The target is a flavohemoprotein sequence from Palleronia marisminoris, possibly a single domain of the protein. The binding site is a largely helical surface that mixes hydrophobic and charged side chains.

Target sequence: MGDRTKGAPMPNDDMRLIQPSIARIFVVRRSIGQAFYERLFERQPTFRTMFPTDLRTQARTFDDMIALIVKKTGDPEAVTPVLLAIGRRYLTYGLRPQDLRVIGEVLMEVLCAQTPGGLSPDEAAAWERSFSRAAEVVKLTLADPVPVEG

Starting binder, a 74-residue minibinder: SRAEEVRREQRREARRIKRRYERGEITRREARIEAADTAFNIFISYLLANPDATPEEAERLANDFLDFVDREDP

The two are predicted to dock like this:
């Protein structure tokens, strides 16, 4: 009986940890997106040719995407379409499901570095759970290996 | 309306991408990537700016942009 009807017991609880960490980053006017793409391309230089070259626009969109997802985390009907849109974008870039592992590692690294004082263990766990849930939805789009152009 | 303002900006951006492709400044692959990125930006920005908007509304605007890029006329 411990099924999904109490849902993601983590969305509301994880929100309580995720929202303050994001607020701390924005108070000091740091960009998660700028740090993310800088670090991602350091770790995986081959991604540079797969992603758009305008990093400033990409960083801004990344920050907006994170803010939107955090705002909607407690409402699967609102957040799932955003995650599917991310997946379609990544599919166009040529990303594969296994690439989400390095993306998640870079995201966690950046969140820790950009959050004043770092992330507590509970904050880091909340972010990891939230990314894992998001990644499962994104993987649905990436598991279709044929690029879809419409 | 906000949707109309978004569509006007979409057409300008679609023409910019198509012109660069036609002039040989970007490849077909690069144009497809830029179009996908722009469509995603439209989707995110609309939902963030319009708390009451549905994901379906935002998706239609993003698809309208992709249609402009793929088609001759809207």

Nothing here rests on binding measurements; every structure and outcome is a prediction. Each round mutates the running best, which is initially the starting binder.

Round 1 tests F40→W, and the predicted binding call is a large loss. In the binder's second helix, F40 packs against target T61, M65, A85, I86 and R89. With tryptophan, no reliable binding pose emerges, which suggests that the larger ring does not fit among these residues.

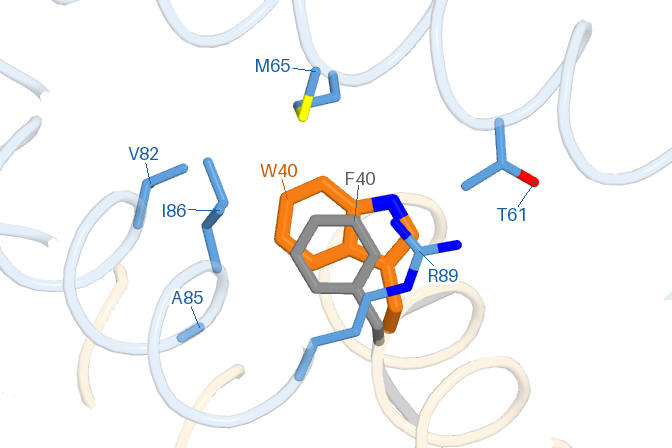
F40→W near target T61, M65, V82, A85, I86 and R89, with the old side chain gray, the new one orange and target residues blue. Throughout, dashed lines are the polar contacts of just the one model drawn; the text follows the consensus of the predictions, so the two can differ.

Carrying I44→F in round 2, the binder is expected to attach much less firmly. I44, one helical turn beyond F40, rests against target D64, M65 and L68. The phenylalanine variant cannot be placed with confidence, plausibly because a rigid ring needs more room than isoleucine.

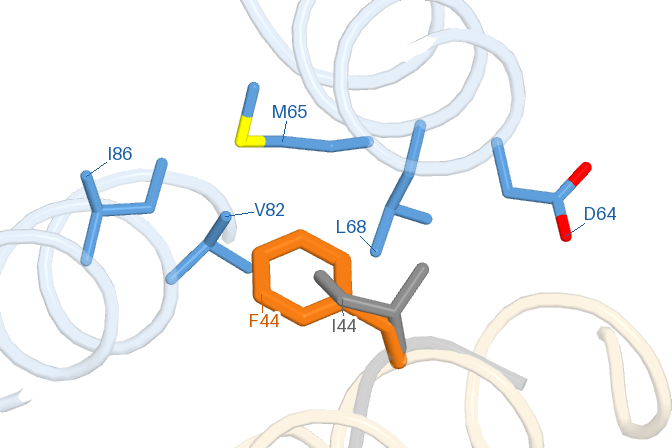
I44→F with target D64, M65, L68, V82 and I86.

Engineered into the running best in round 3, E59→G loosens predicted binding. E59, in the binder's third helix, forms a salt bridge with target R88. Glycine keeps no stable target contact, and binder I44 also loses its packing on target M65. The missing charge pair is a likely cause, although glycine can also destabilize a helix.

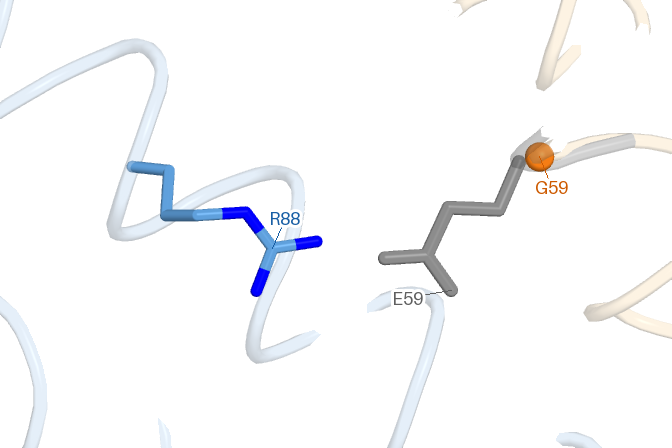
E59→G with target R88.

In round 4, R32→F appears unfavorable to modelled binding. R32, in the second helix, only grazes target T92 and E149, whereas phenylalanine packs against T92. The added packing does not explain the loss; this peripheral position may prefer a flexible, positively charged side chain.

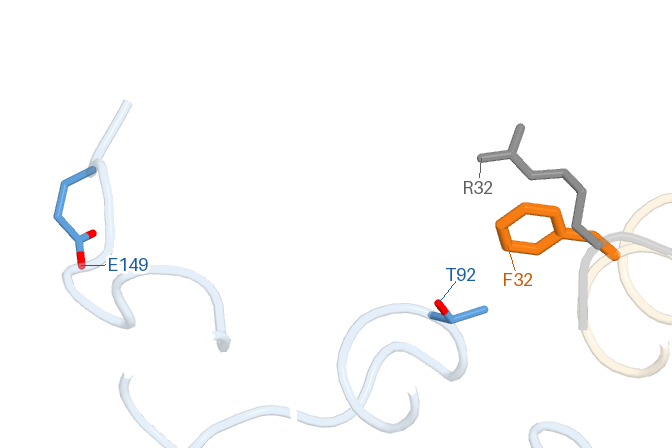
R32→F with target T92 and E149.

The computed call for I44→R in round 5 is a large loss. Arginine forms a salt bridge with target D64 and packs on T61, D64 and M65, but gives up isoleucine's contact with L68. Binder D37 shifts its packing from target P52 to Y93, and binder N41 loses its hydrogen bond to target T61. The long side chain apparently disturbs its neighbors more than the charge pair can repay.

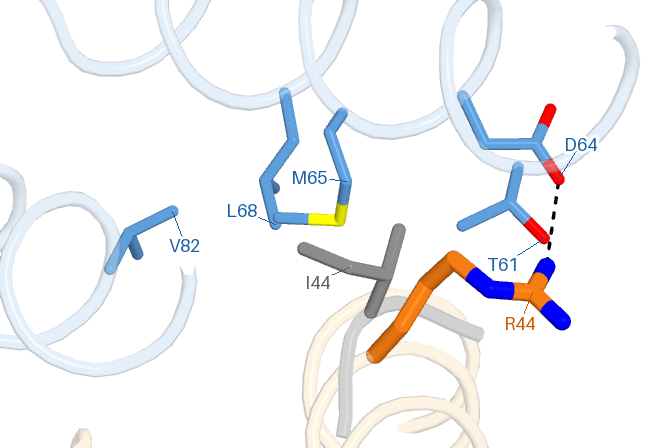
I44→R with target T61, D64, M65, L68 and V82.

With I44→V in round 6, the binder is predicted to attach about as firmly as before. Valine retains the packing on target D64 and L68 and loses only M65. A slightly smaller branched hydrophobe seems sufficient, but it offers no advantage, and isoleucine stays.

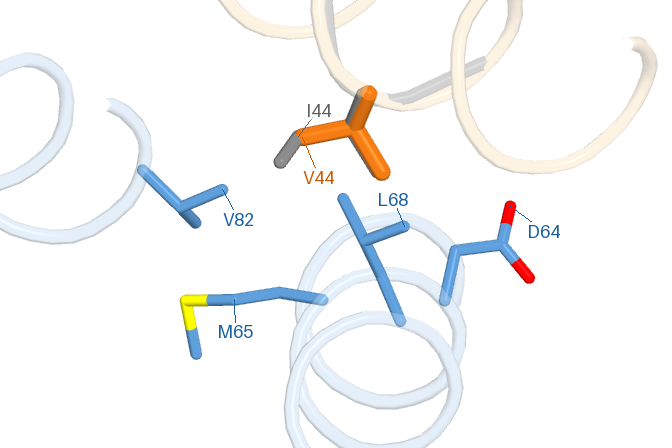
I44→V with target D64, M65, L68 and V82.

Introduced in round 7, E59→R greatly loosens predicted binding. The salt bridge to target R88 disappears, and the new arginine finds no lasting partner. Repulsion between the two positive side chains could explain why reversing the charge costs more than removing it.

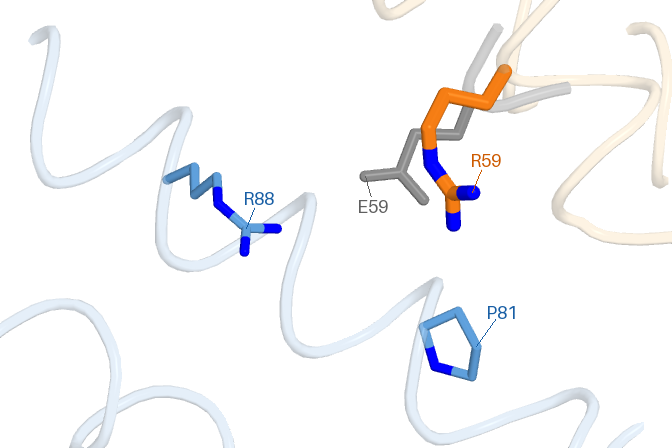
E59→R with target P81 and R88.

The prediction in round 8 is that I33→H is unfavorable to binding. I33, in the second helix, packs against target P52 and Y93. Histidine loses both and only brushes target T92, while binder A36 loses its own packing on T92. A polar ring probably sits poorly against this proline and tyrosine surface.

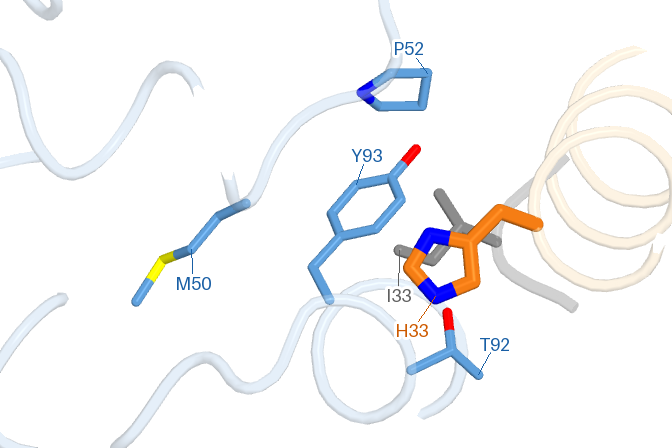
I33→H with target M50, P52, T92 and Y93.

For R60→E in round 9, the predicted call is essentially no change. Neither side chain at this third-helix position makes a steady contact with the target, which probably explains why a charge reversal is tolerated here but not at neighboring position 59. R60 is retained.

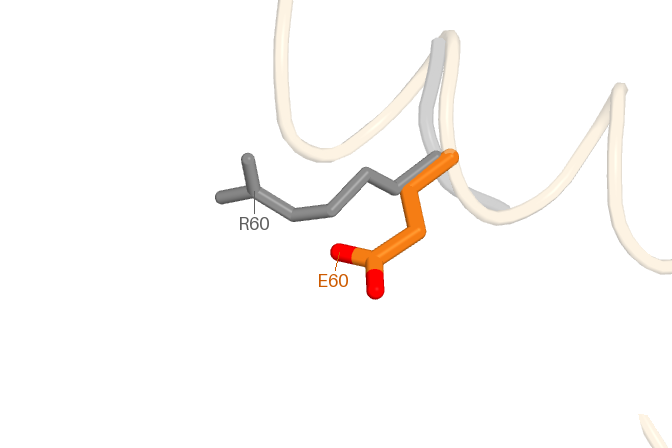
R60→E, with no target residue near enough to be drawn.

Carrying P55→V in round 10, the binder is expected to attach less firmly. Both residues pack against target P81 from the start of the third helix, but with valine, binder F40 loses its contact with target A85. Proline's constrained backbone may help set the helix in place, with effects beyond its own contact.

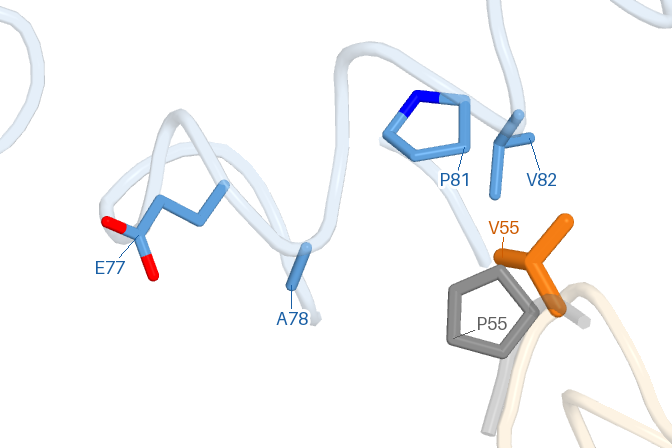
P55→V with target E77, A78, P81 and V82.

Placed in the running best in round 11, E59→D roughly preserves predicted binding. Aspartate is shorter than glutamate but still forms the salt bridge with target R88. Taken with the glycine and arginine variants, this suggests that negative charge matters more here than exact length. E59 is kept.

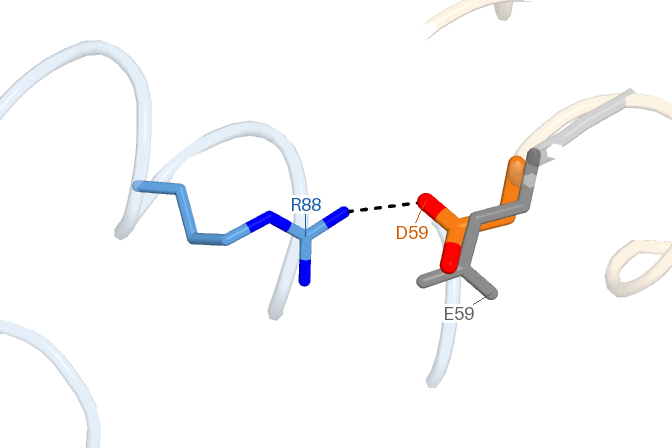
E59→D with target R88.

In round 12, L48→R appears favorable to modelled binding. L48, late in the second helix, packs on target D64 and L68. Arginine keeps both contacts and adds a salt bridge to D64, although binder D37 loses its salt bridge to target R89. The gain probably reflects a side chain whose aliphatic stem replaces leucine while its charged tip pairs with the acid. This variant becomes the running best.

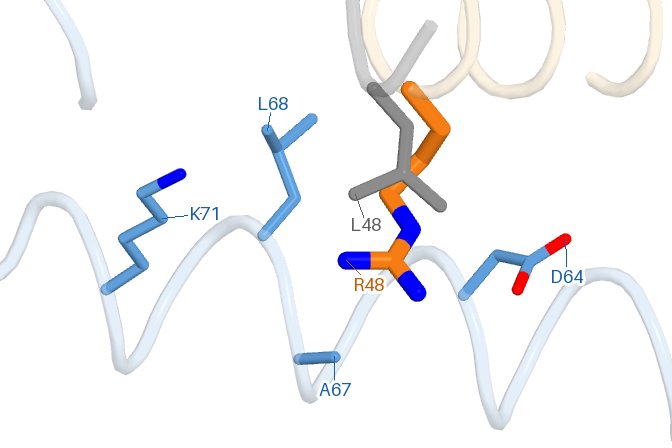
L48→R with target D64, A67, L68 and K71.

The computed call for L47→Y in round 13 is a large loss. L47, next to R48 in the second helix, packs on target L68. Tyrosine keeps that contact, adds target K72 and V82, and hydrogen-bonds to the backbone of target A78. These extra contacts do not account for the outcome, though accommodating the ring may carry a cost.

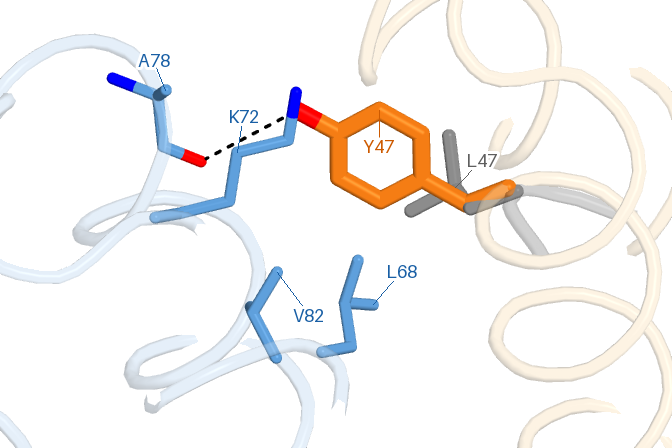
L47→Y with target L68, K72, A78 and V82.

With I42→R in round 14, the binder is predicted to attach less firmly. Neither residue at this second-helix position has a stable target contact, so the interface offers no direct explanation. Isoleucine may instead support the binder's own fold.

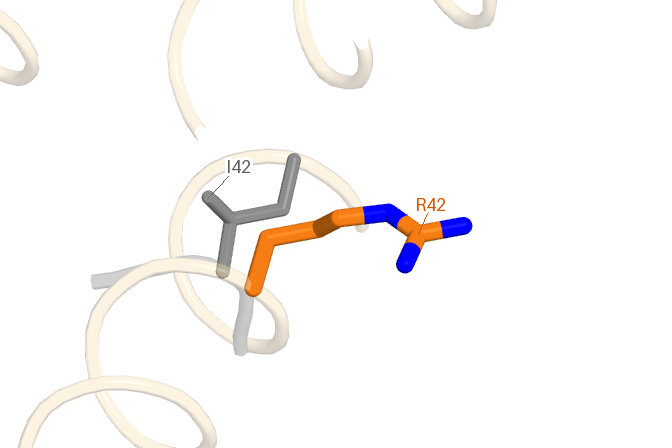
I42→R, with no target residue within drawing range.

Engineered in round 15 into the running best that now carries R48, I44→R greatly loosens predicted binding. In this background, I44 packs on target T61, D64 and M65, and the arginine variant yields no dependable pose. As in round 5, the position seems unable to accept a long, charged side chain.

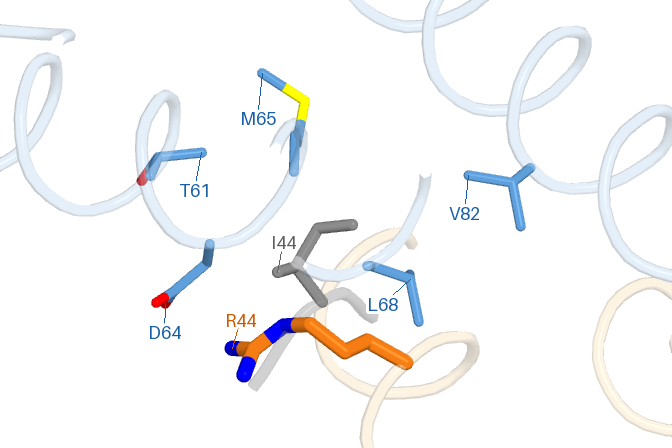
I44→R with target T61, D64, M65, L68 and V82.

In round 16, R32→K seems of little consequence for predicted binding. Lysine packs on target T92, which arginine only skims. Phenylalanine made the same contact yet fared worse, so the retained charge or flexibility may matter more than the packing. R32 stays.

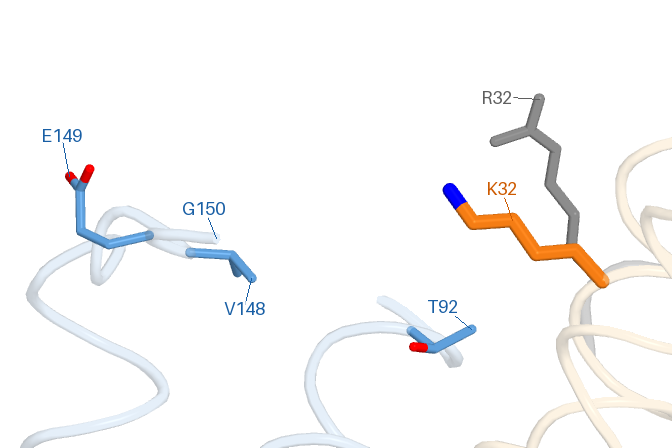
R32→K with target T92, V148, E149 and G150.

The predicted call for I33→A in round 17 is about even. In the running best, I33 packs on target M50, P52 and Y93. Alanine keeps only Y93, while binder D37 gains a contact with target Q58. Full coverage of this patch appears dispensable, so histidine's earlier penalty more likely reflects its shape or polarity than lost packing alone. I33 is retained.

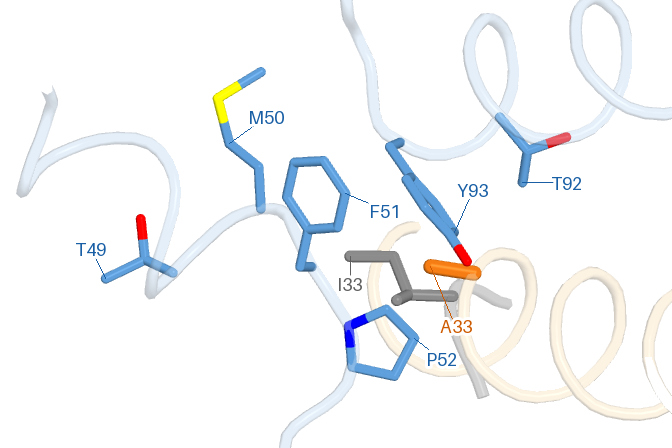
I33→A with target T49, M50, F51, P52, T92 and Y93.

Carrying I44→Y in round 18, the binder is expected to attach much less firmly. Tyrosine keeps the packing on target T61, D64 and M65 and adds a hydrogen bond to D64, but the pose shifts. Binder I33 trades target P52 and Y93 for T92, binder D37 leaves P52 and regains its salt bridge to target R89, and binder P55 picks up target V82. As with phenylalanine and arginine, excess bulk is the likely problem.

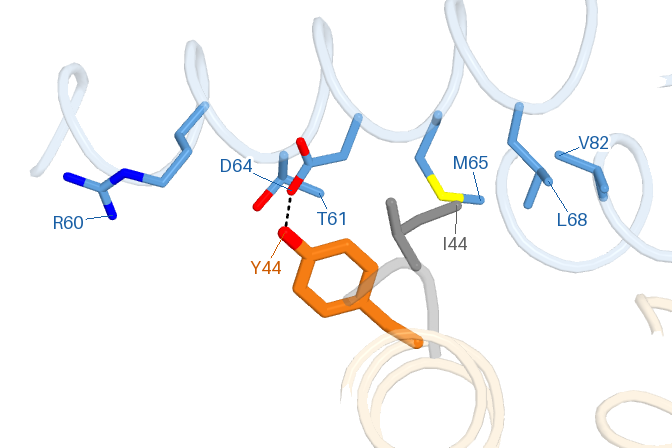
I44→Y with target R60, T61, D64, M65, L68 and V82.

Introduced in round 19, L66→F tightens predicted binding. L66, in the third helix, has no steady target contact, whereas phenylalanine packs against target L84, A85 and R88. Binder P55 moves from target P81 to E77 and A78, binder P51 gains a backbone hydrogen bond to target K72, and binder E59 loses its salt bridge to R88. The ring appears to reach surface that leucine leaves uncovered, and the accompanying rearrangement may also contribute. The mutation is carried forward.

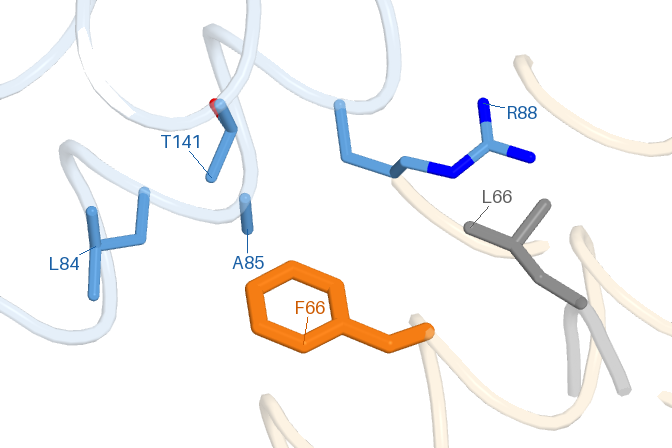
L66→F with target L84, A85, R88 and T141, with the old binder superimposed on the new pose.

The best design overall carries L48→R/L66→F. It has a confidently modelled interface and is predicted to bind far better than the starting binder.

Final sequence: SRAEEVRREQRREARRIKRRYERGEITRREARIEAADTAFNIFISYLRANPDATPEEAERLANDFFDFVDREDP

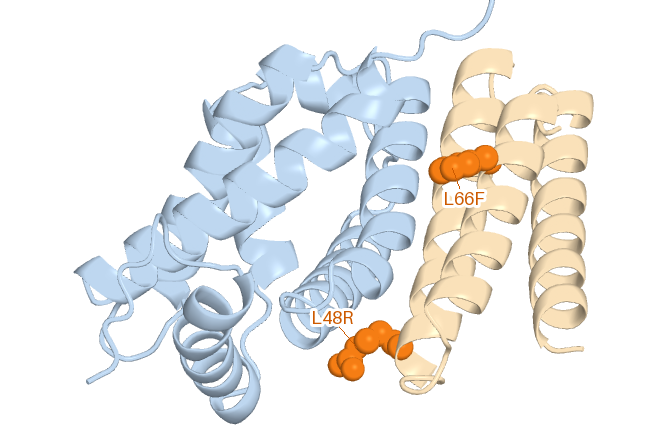
The whole final complex, with the target pale blue, the binder pale orange and the side chains changed by L48→R/L66→F as orange spheres.

The predictions favor a closely fitted hydrophobic center on the binder's second helix: phenylalanine at 40 against target M65, A85 and I86, isoleucine or valine at 44 near target D64, and leucine at 47 against target L68. Beside this center, they favor arginine at 48, which both packs and pairs with target D64. Toward target P52 and Y93, isoleucine or alanine serves at binder position 33, with arginine or lysine at 32.

On the third helix, the predictions favor proline at 55 and phenylalanine at 66, the latter covering target L84, A85 and R88. An acidic partner for target R88 also appears useful. Glutamate or aspartate at binder position 59 fills that role before L66→F, and binder D70 does so in the final complex, although position 70 is not itself tested.

The predictions disfavor larger side chains at binder positions 40, 44 and 47, even those that add hydrogen bonds or salt bridges. They also disfavor phenylalanine at 32, histidine at 33, valine at 55, arginine at 42 and, while position 59 pairs with target R88, glycine or arginine there.